Nanobody variants against a YubB ferredoxin-like domain

An aspartate on a strand of the target, the YubB ferredoxin-like domain-containing protein from the Terrabacteria group, paired with two arginines of the starting nanobody. All structures and binding outcomes here were predicted by computation, with no experimental measurements behind them.

Target sequence: MGYYVRIEETASNFKIKKENFERGYEIVCDLNRHDYLKHGGKFGGDPTPKPADSKSCAGNPDVWFSWMPWNYDELCGNLVEVLEMVGFGVEFDDAGNISGLSYDDKTGCEETFLNALKPVIEEGSYLTWAGEEGGEWGMVF

Starting nanobody: EVQLVESGGGVVQPGGSLRLSCVASRISIRFRNLAWYRQTPGNQRDWLATIDFLGGTDYADSVKGRFTVSRDNAKNTVYLQMNSLRPEDTALYYCRDLRNGYWGQGTLVTVSS

Structure prediction before any mutation:
Amino acid sequence: MGYYVRIEETASNFKIKKENFERGYEIVCDLNRHDYLKHGGKFGGDPTPKPADSKSCAGNPDVWFSWMPWNYDELCGNLVEVLEMVGFGVEFDDAGNISGLSYDDKTGCEETFLNALKPVIEEGSYLTWAGEEGGEWGMVF
Amino acid sequence: EVQLVESGGGVVQPGGSLRLSCVASRISIRFRNLAWYRQTPGNQRDWLATIDFLGGTDYADSVKGRFTVSRDNAKNTVYLQMNSLRPEDTALYYCRDLRNGYWGQGTLVTVSS
Repeated sequence: MGYYVRIEETASNFKIKKENFERGYEIVCDLNRHDYLKHGGKFGGDPTPKPADSKSCAGNPDVWFSWMPWNYDELCGNLVEVLEMVGFGVEFDDAGNISGLSYDDKTGCEETFLNALKPVIEEGSYLTWAGEEGGEWGMVF
Repeated sequence: EVQLVESGGGVVQPGGSLRLSCVASRISIRFRNLAWYRQTPGNQRDWLATIDFLGGTDYADSVKGRFTVSRDNAKNTVYLQMNSLRPEDTALYYCRDLRNGYWGQGTLVTVSS
């Protein structure tokens, strides 16, 4: 059984403005170029060739971010879909900005994706996390 | 908090139909694989059907041809259409998110005359 973590939504304050969604999407798609940040996949053996018709920027289909398809950047069409595939629930305010995130899953690549998105997360945003054994910790942006 | 909530259970005569719903909250099911199970008292939960995020489906032999799993991502809902119900289909029916392993609370289906 994997280790579970969740966002304490009432103890968090998070925002990505709608005008930055395209930039955020470009950031998380570009993240897929960096195999050294990935910890999922098959290690050793002969590499699987990348399909000739793939539009993914990933170089190696045998490695991936935990819980993510290796080619998530071609399967998802926008920032919200990437966040959902990582495992986040996404909340919006009336202006269409992302105004909150939920998460209640086994730990995986959530921190890696959130760290990459720091340039588009509103300064002063924070997420409070809880582990399944009762620990709490924060991320500040 | 992340939850799955089943509904649509009830009492139905043999040969009847029911449609079960499983609504997720606080997460999107868009990229999740979900499954239906059922449980009778004193027994383990039996797998019935799976629907993957691409819409592919698979069924246990005991329900193939009678049950259909489907999804509506816009409503954040997975359905189980149950036709030609038999008394042995009487059970508590659960949906499950196959990524986090969490279960719903279940909805009771009783097939009796």

Residues are numbered sequentially along each chain, not by an antibody scheme. Every mutation was made in the nanobody, and each variant was built on and compared with the current lead, initially the starting design.

The first variant was F31→V in CDR1, where the phenylalanine lay against target C76, E81, E84 and M85. Predicted affinity worsened sharply. No reliable complex emerged, perhaps because valine was too small to cover this largely helical patch.

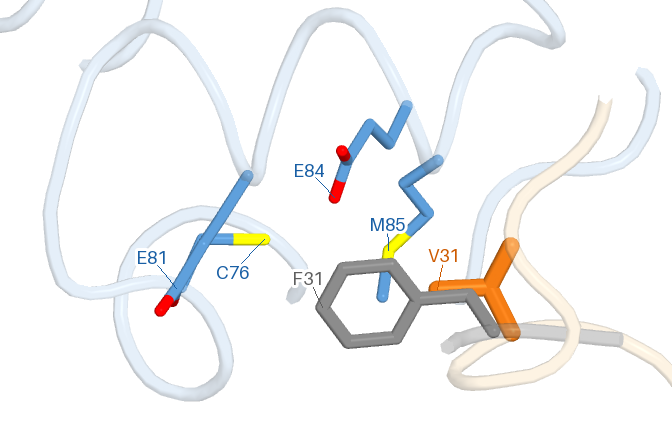
F31→V beside target C76, E81, E84 and M85, with the old side chain gray, the new one orange and target residues blue. The close-ups each come from a single predicted structure, whose polar contacts are dashed; the text follows the consensus of the predictions, so the two can differ.

F31→W placed a larger ring at the same site. Against the current lead, modelled binding was about equivalent, and the mutation was not kept. Tryptophan retained the packing and hydrogen-bonded to the target's E81 backbone, while binder R32 lost its bond to the target's G87 backbone. Either aromatic ring apparently suited the patch.

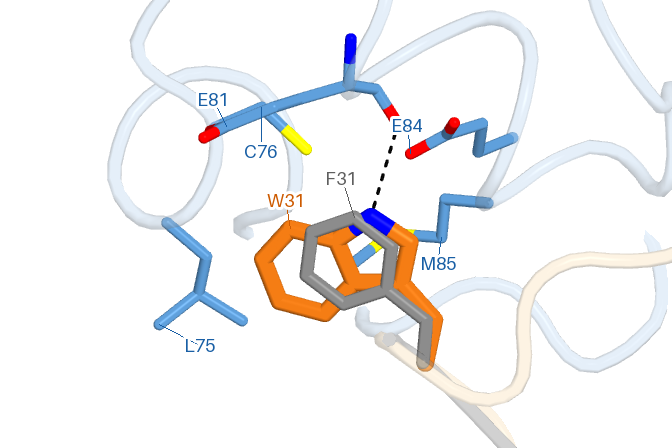
F31→W with target L75, C76, E81, E84 and M85.

R32→T replaced that CDR1 arginine, which reached the G87 backbone and formed a salt bridge with target D105, the aspartate introduced above. It greatly weakened predicted binding. The nanobody could not be placed with confidence, plausibly because threonine lacked both the length and the charge to engage D105.

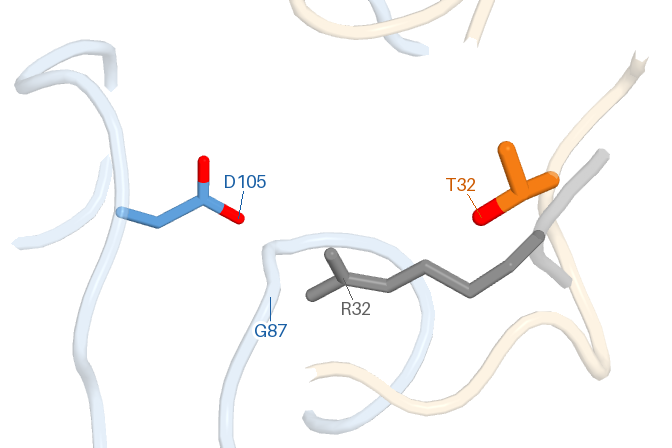
R32→T with target G87 and D105.

R99→Y + Y102→L altered CDR3. R99 touched target W67, hydrogen-bonded to Y103 and the V86 backbone, and paired with D105; Y102 rested on target Y4 and hydrogen-bonded to D104. The variant came out far behind the current lead in the predictions. Its binding geometry was unresolved, and the loss could not be assigned to either mutation alone.

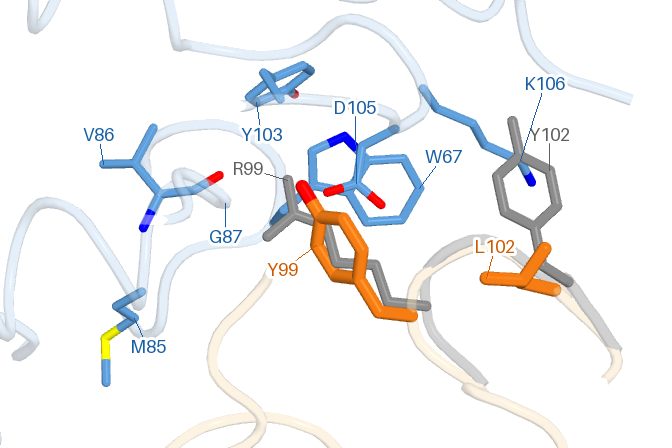
R99→Y + Y102→L laid onto the earlier design's pose, with target residues including W67, V86, Y103 and D105.

N100→D changed a CDR3 asparagine that lay against target D105 and bonded through its backbone to target Y4. Computed affinity fell steeply. No dependable pose was found. Aspartate is nearly the same shape as asparagine, so repulsion from target D104 and D105 was the likely cause.

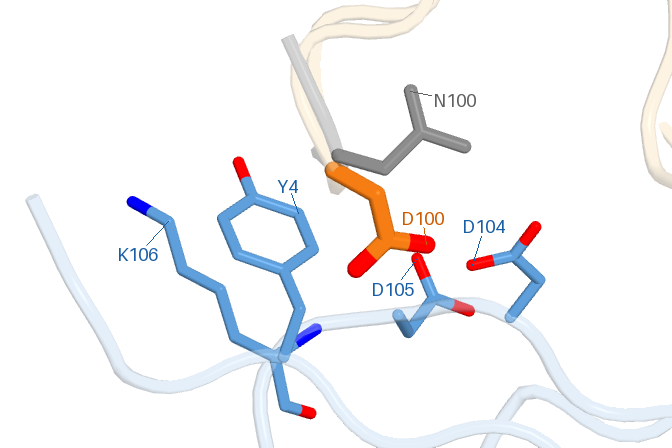
N100→D laid onto the earlier design's pose, with target Y4, D104, D105 and K106.

F31→W + Y102→R combined changes to the ring on the helical patch and the tyrosine against target Y4 and D104. Relative to the current lead, predicted binding was stronger, and both mutations were carried forward. R102 kept the Y4 packing and formed a salt bridge with D104, W31 also reached target L75, and binder N100 gained a hydrogen bond to D105. R32 again lost its G87 bond. Since F31→W alone had been neutral, the new charge pair probably drove the gain, although Y102→R was not tested by itself.

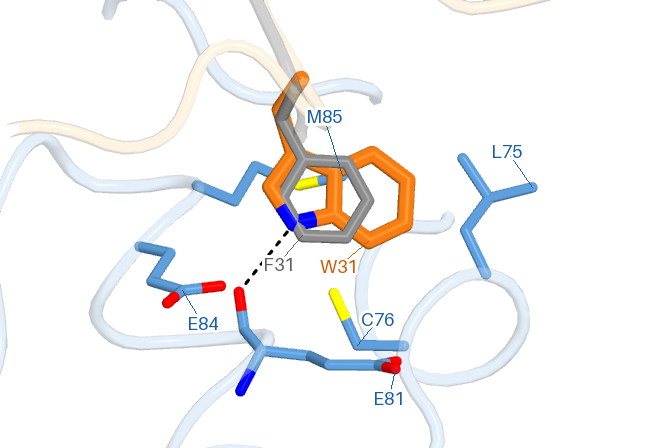
The F31→W mutation of this pair, with target L75, C76, E81, E84 and M85.

R32→N substituted a neutral amide for the arginine, still paired with target D105. It was predicted to worsen binding severely. As with threonine, no credible complex formed. Loss of the G87 bond had been tolerated, so the salt bridge appeared to be the main contribution of R32.

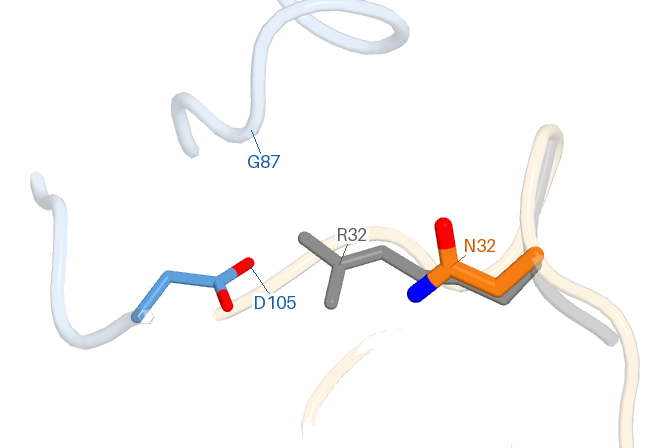
R32→N with target G87 and D105.

F53→L changed a CDR2 residue that only grazed target P69. The predictions put this variant ahead, and it became the current lead. Leucine settled against the proline, while binder R99 gained a backbone hydrogen bond to target K106 and N100 bonded to the target's D104 backbone. The smaller, flexible side chain may have let the nanobody seat more closely.

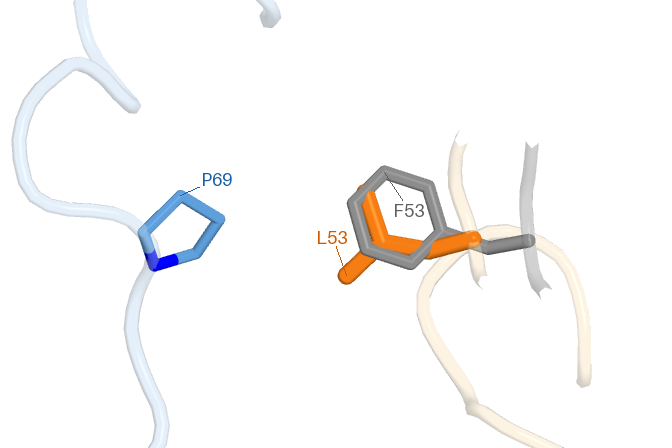
F53→L with target P69.

L34→I altered a CDR1 position with no persistent target contact. Predicted affinity improved, and the mutation was retained. Isoleucine made no steady contact either, so the interface did not explain the gain; an effect on the nanobody's internal packing was possible.

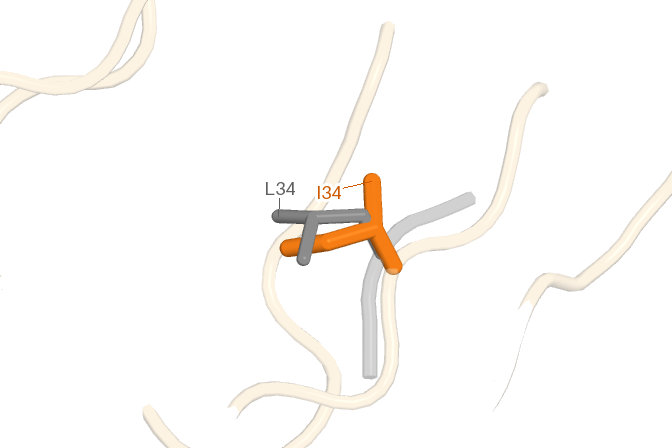
L34→I, with no target residue close enough to be drawn.

R102→I exchanged the arginine on target Y4 and D104 for a branched hydrocarbon. Compared with the current lead, modelled binding was weaker. Isoleucine engaged neither residue, and relief of a like-charge approach between binder E1 and D104 did not compensate. The position seemed to need a long side chain able to bond to D104, as tyrosine and arginine both had.

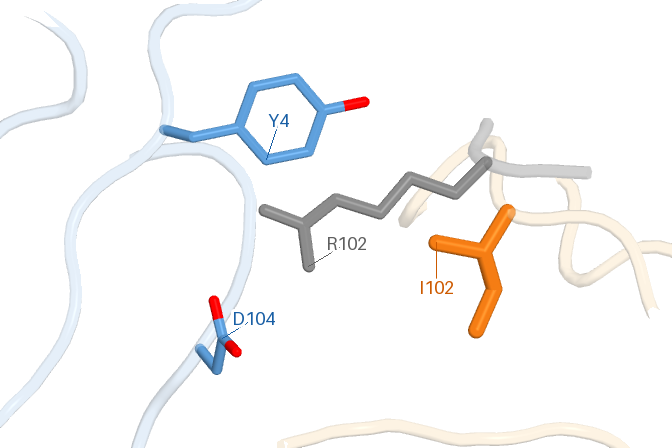
R102→I with target Y4 and D104.

R99→S + N100→S shortened adjacent CDR3 residues. R99 now contacted target W67, Y103, D105, K106 and the M85 and V86 backbones, while N100 bonded to Y4, D104 and D105. The pair sharply reduced predicted binding. No trustworthy pose remained, probably because serines could not span this polar network, though their separate effects were not resolved.

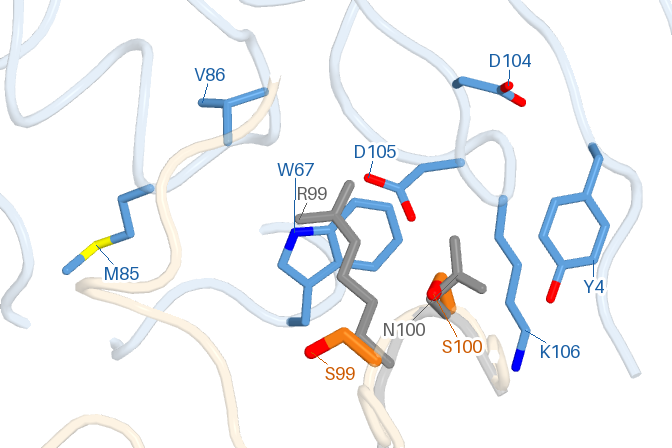
R99→S + N100→S with target Y4, W67, M85, V86, D104, D105 and K106.

R26→F + R32→Y put aromatic rings in place of CDR1 arginines that paired with target E9 and D105, respectively. In the predictions, the variant fell far behind the current lead. Its placement on the target was uncertain. Replacing R32 alone had already had this effect, so the result said little about R26.

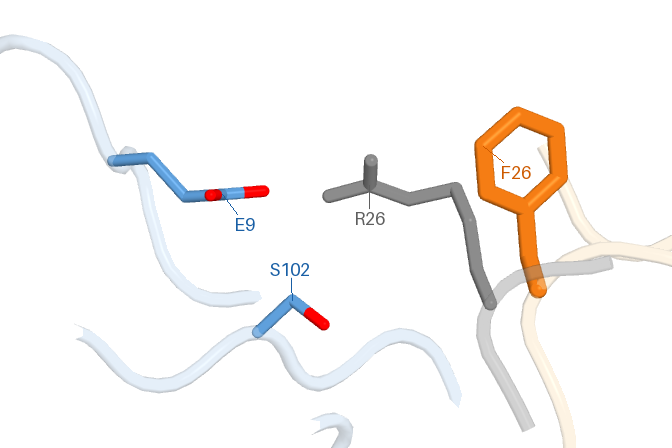
The R26→F mutation of this pair, with target E9 and S102.

L54→I + N100→S changed a CDR2 leucine resting on target L75 and the asparagine bonded to target Y4, D104 and D105. Computed affinity worsened. I54 scarcely reached L75, and S100 kept only the backbone bond to Y4; either loss could have been responsible. The milder decline suggested that R99→S had accounted for much of the earlier double-serine result.

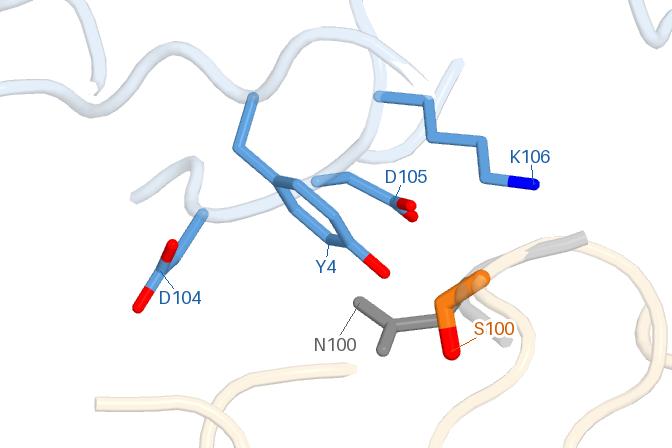
The N100→S mutation of this pair, with target Y4, D104, D105 and K106.

R99→E reversed the charge of the arginine paired with target D105. Against the current lead, predicted binding was far weaker. Glutamate still touched target W67 and kept the backbone bond to K106, but lost the salt bridge and the bonds to Y103 and the M85 and V86 backbones. A carboxylate cannot donate hydrogen bonds to backbone carbonyls and would probably be repelled by D105.

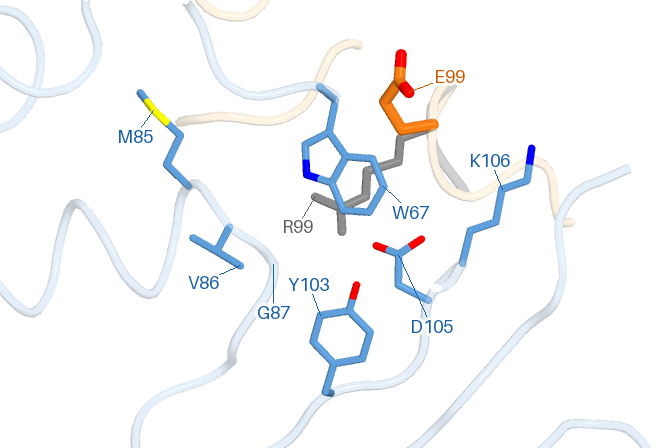
R99→E with target residues including W67, M85, V86, Y103 and D105.

R99→N gave the same arginine site a short, neutral side chain. It too greatly worsened modelled binding. Asparagine only brushed target K106, and small contact gains by binder N100 and R102 did not make up the difference. Avoiding repulsion was evidently insufficient: the site appeared to need arginine's reach, charge and hydrogen-bond donors.

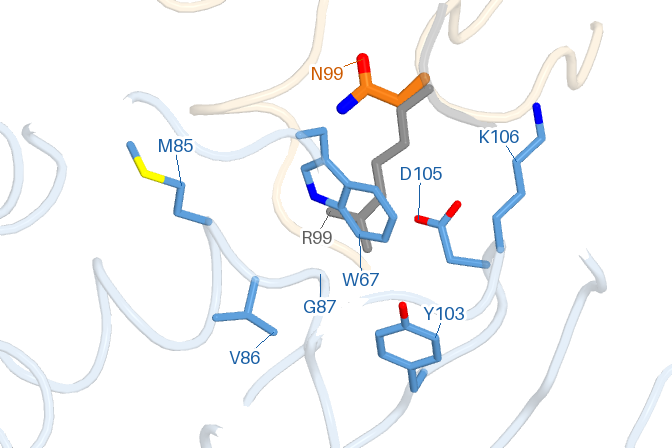
R99→N with target residues including W67, V86, Y103, D105 and K106.

S28→N enlarged a CDR1 serine lying against target E84. This variant came out ahead in the predictions and became the current lead. Asparagine kept the packing and added a hydrogen bond to E84, while binder W31 switched its hydrogen bond from the target's E81 backbone to E84. The longer amide probably reached the glutamate better than serine had.

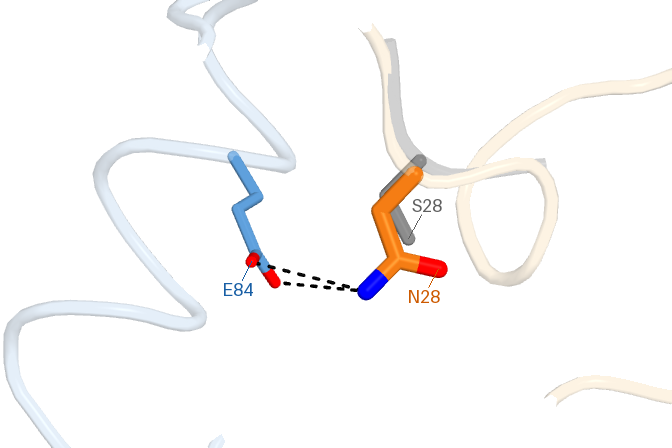
S28→N with target E84.

The best design overall carried S28→N + F31→W + L34→I + F53→L + Y102→R. It had a confidently modelled interface and was predicted to bind far better than the starting nanobody.

Final nanobody: EVQLVESGGGVVQPGGSLRLSCVASRINIRWRNIAWYRQTPGNQRDWLATIDLLGGTDYADSVKGRFTVSRDNAKNTVYLQMNSLRPEDTALYYCRDLRNGRWGQGTLVTVSS

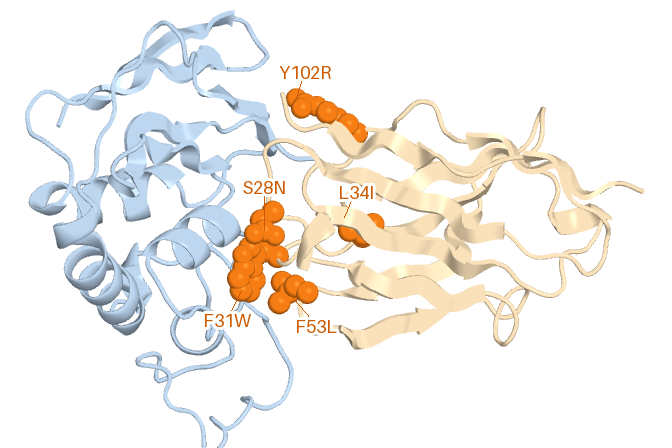
The final complex, with the target pale blue, the binder pale orange and side chains that differ from the start shown as orange spheres.

For this target, the predictions favored positive charge and hydrogen-bond donors around its D104 and D105: arginines at binder positions 32, 99 and 102, and asparagine at 100. On the helical patch, they favored a large aromatic residue at binder position 31 and asparagine at 28, facing target E84. Leucine at binder position 53 suited target P69, and isoleucine at 34 helped for unclear reasons. Binder R26, R30 and L54 contacted target E9, E81 and L75, respectively, but their individual importance was not established. The predictions argued against acidic side chains at 99 or 100, replacement of R32 or R99, a small residue at 31, and a short hydrophobic one at 102.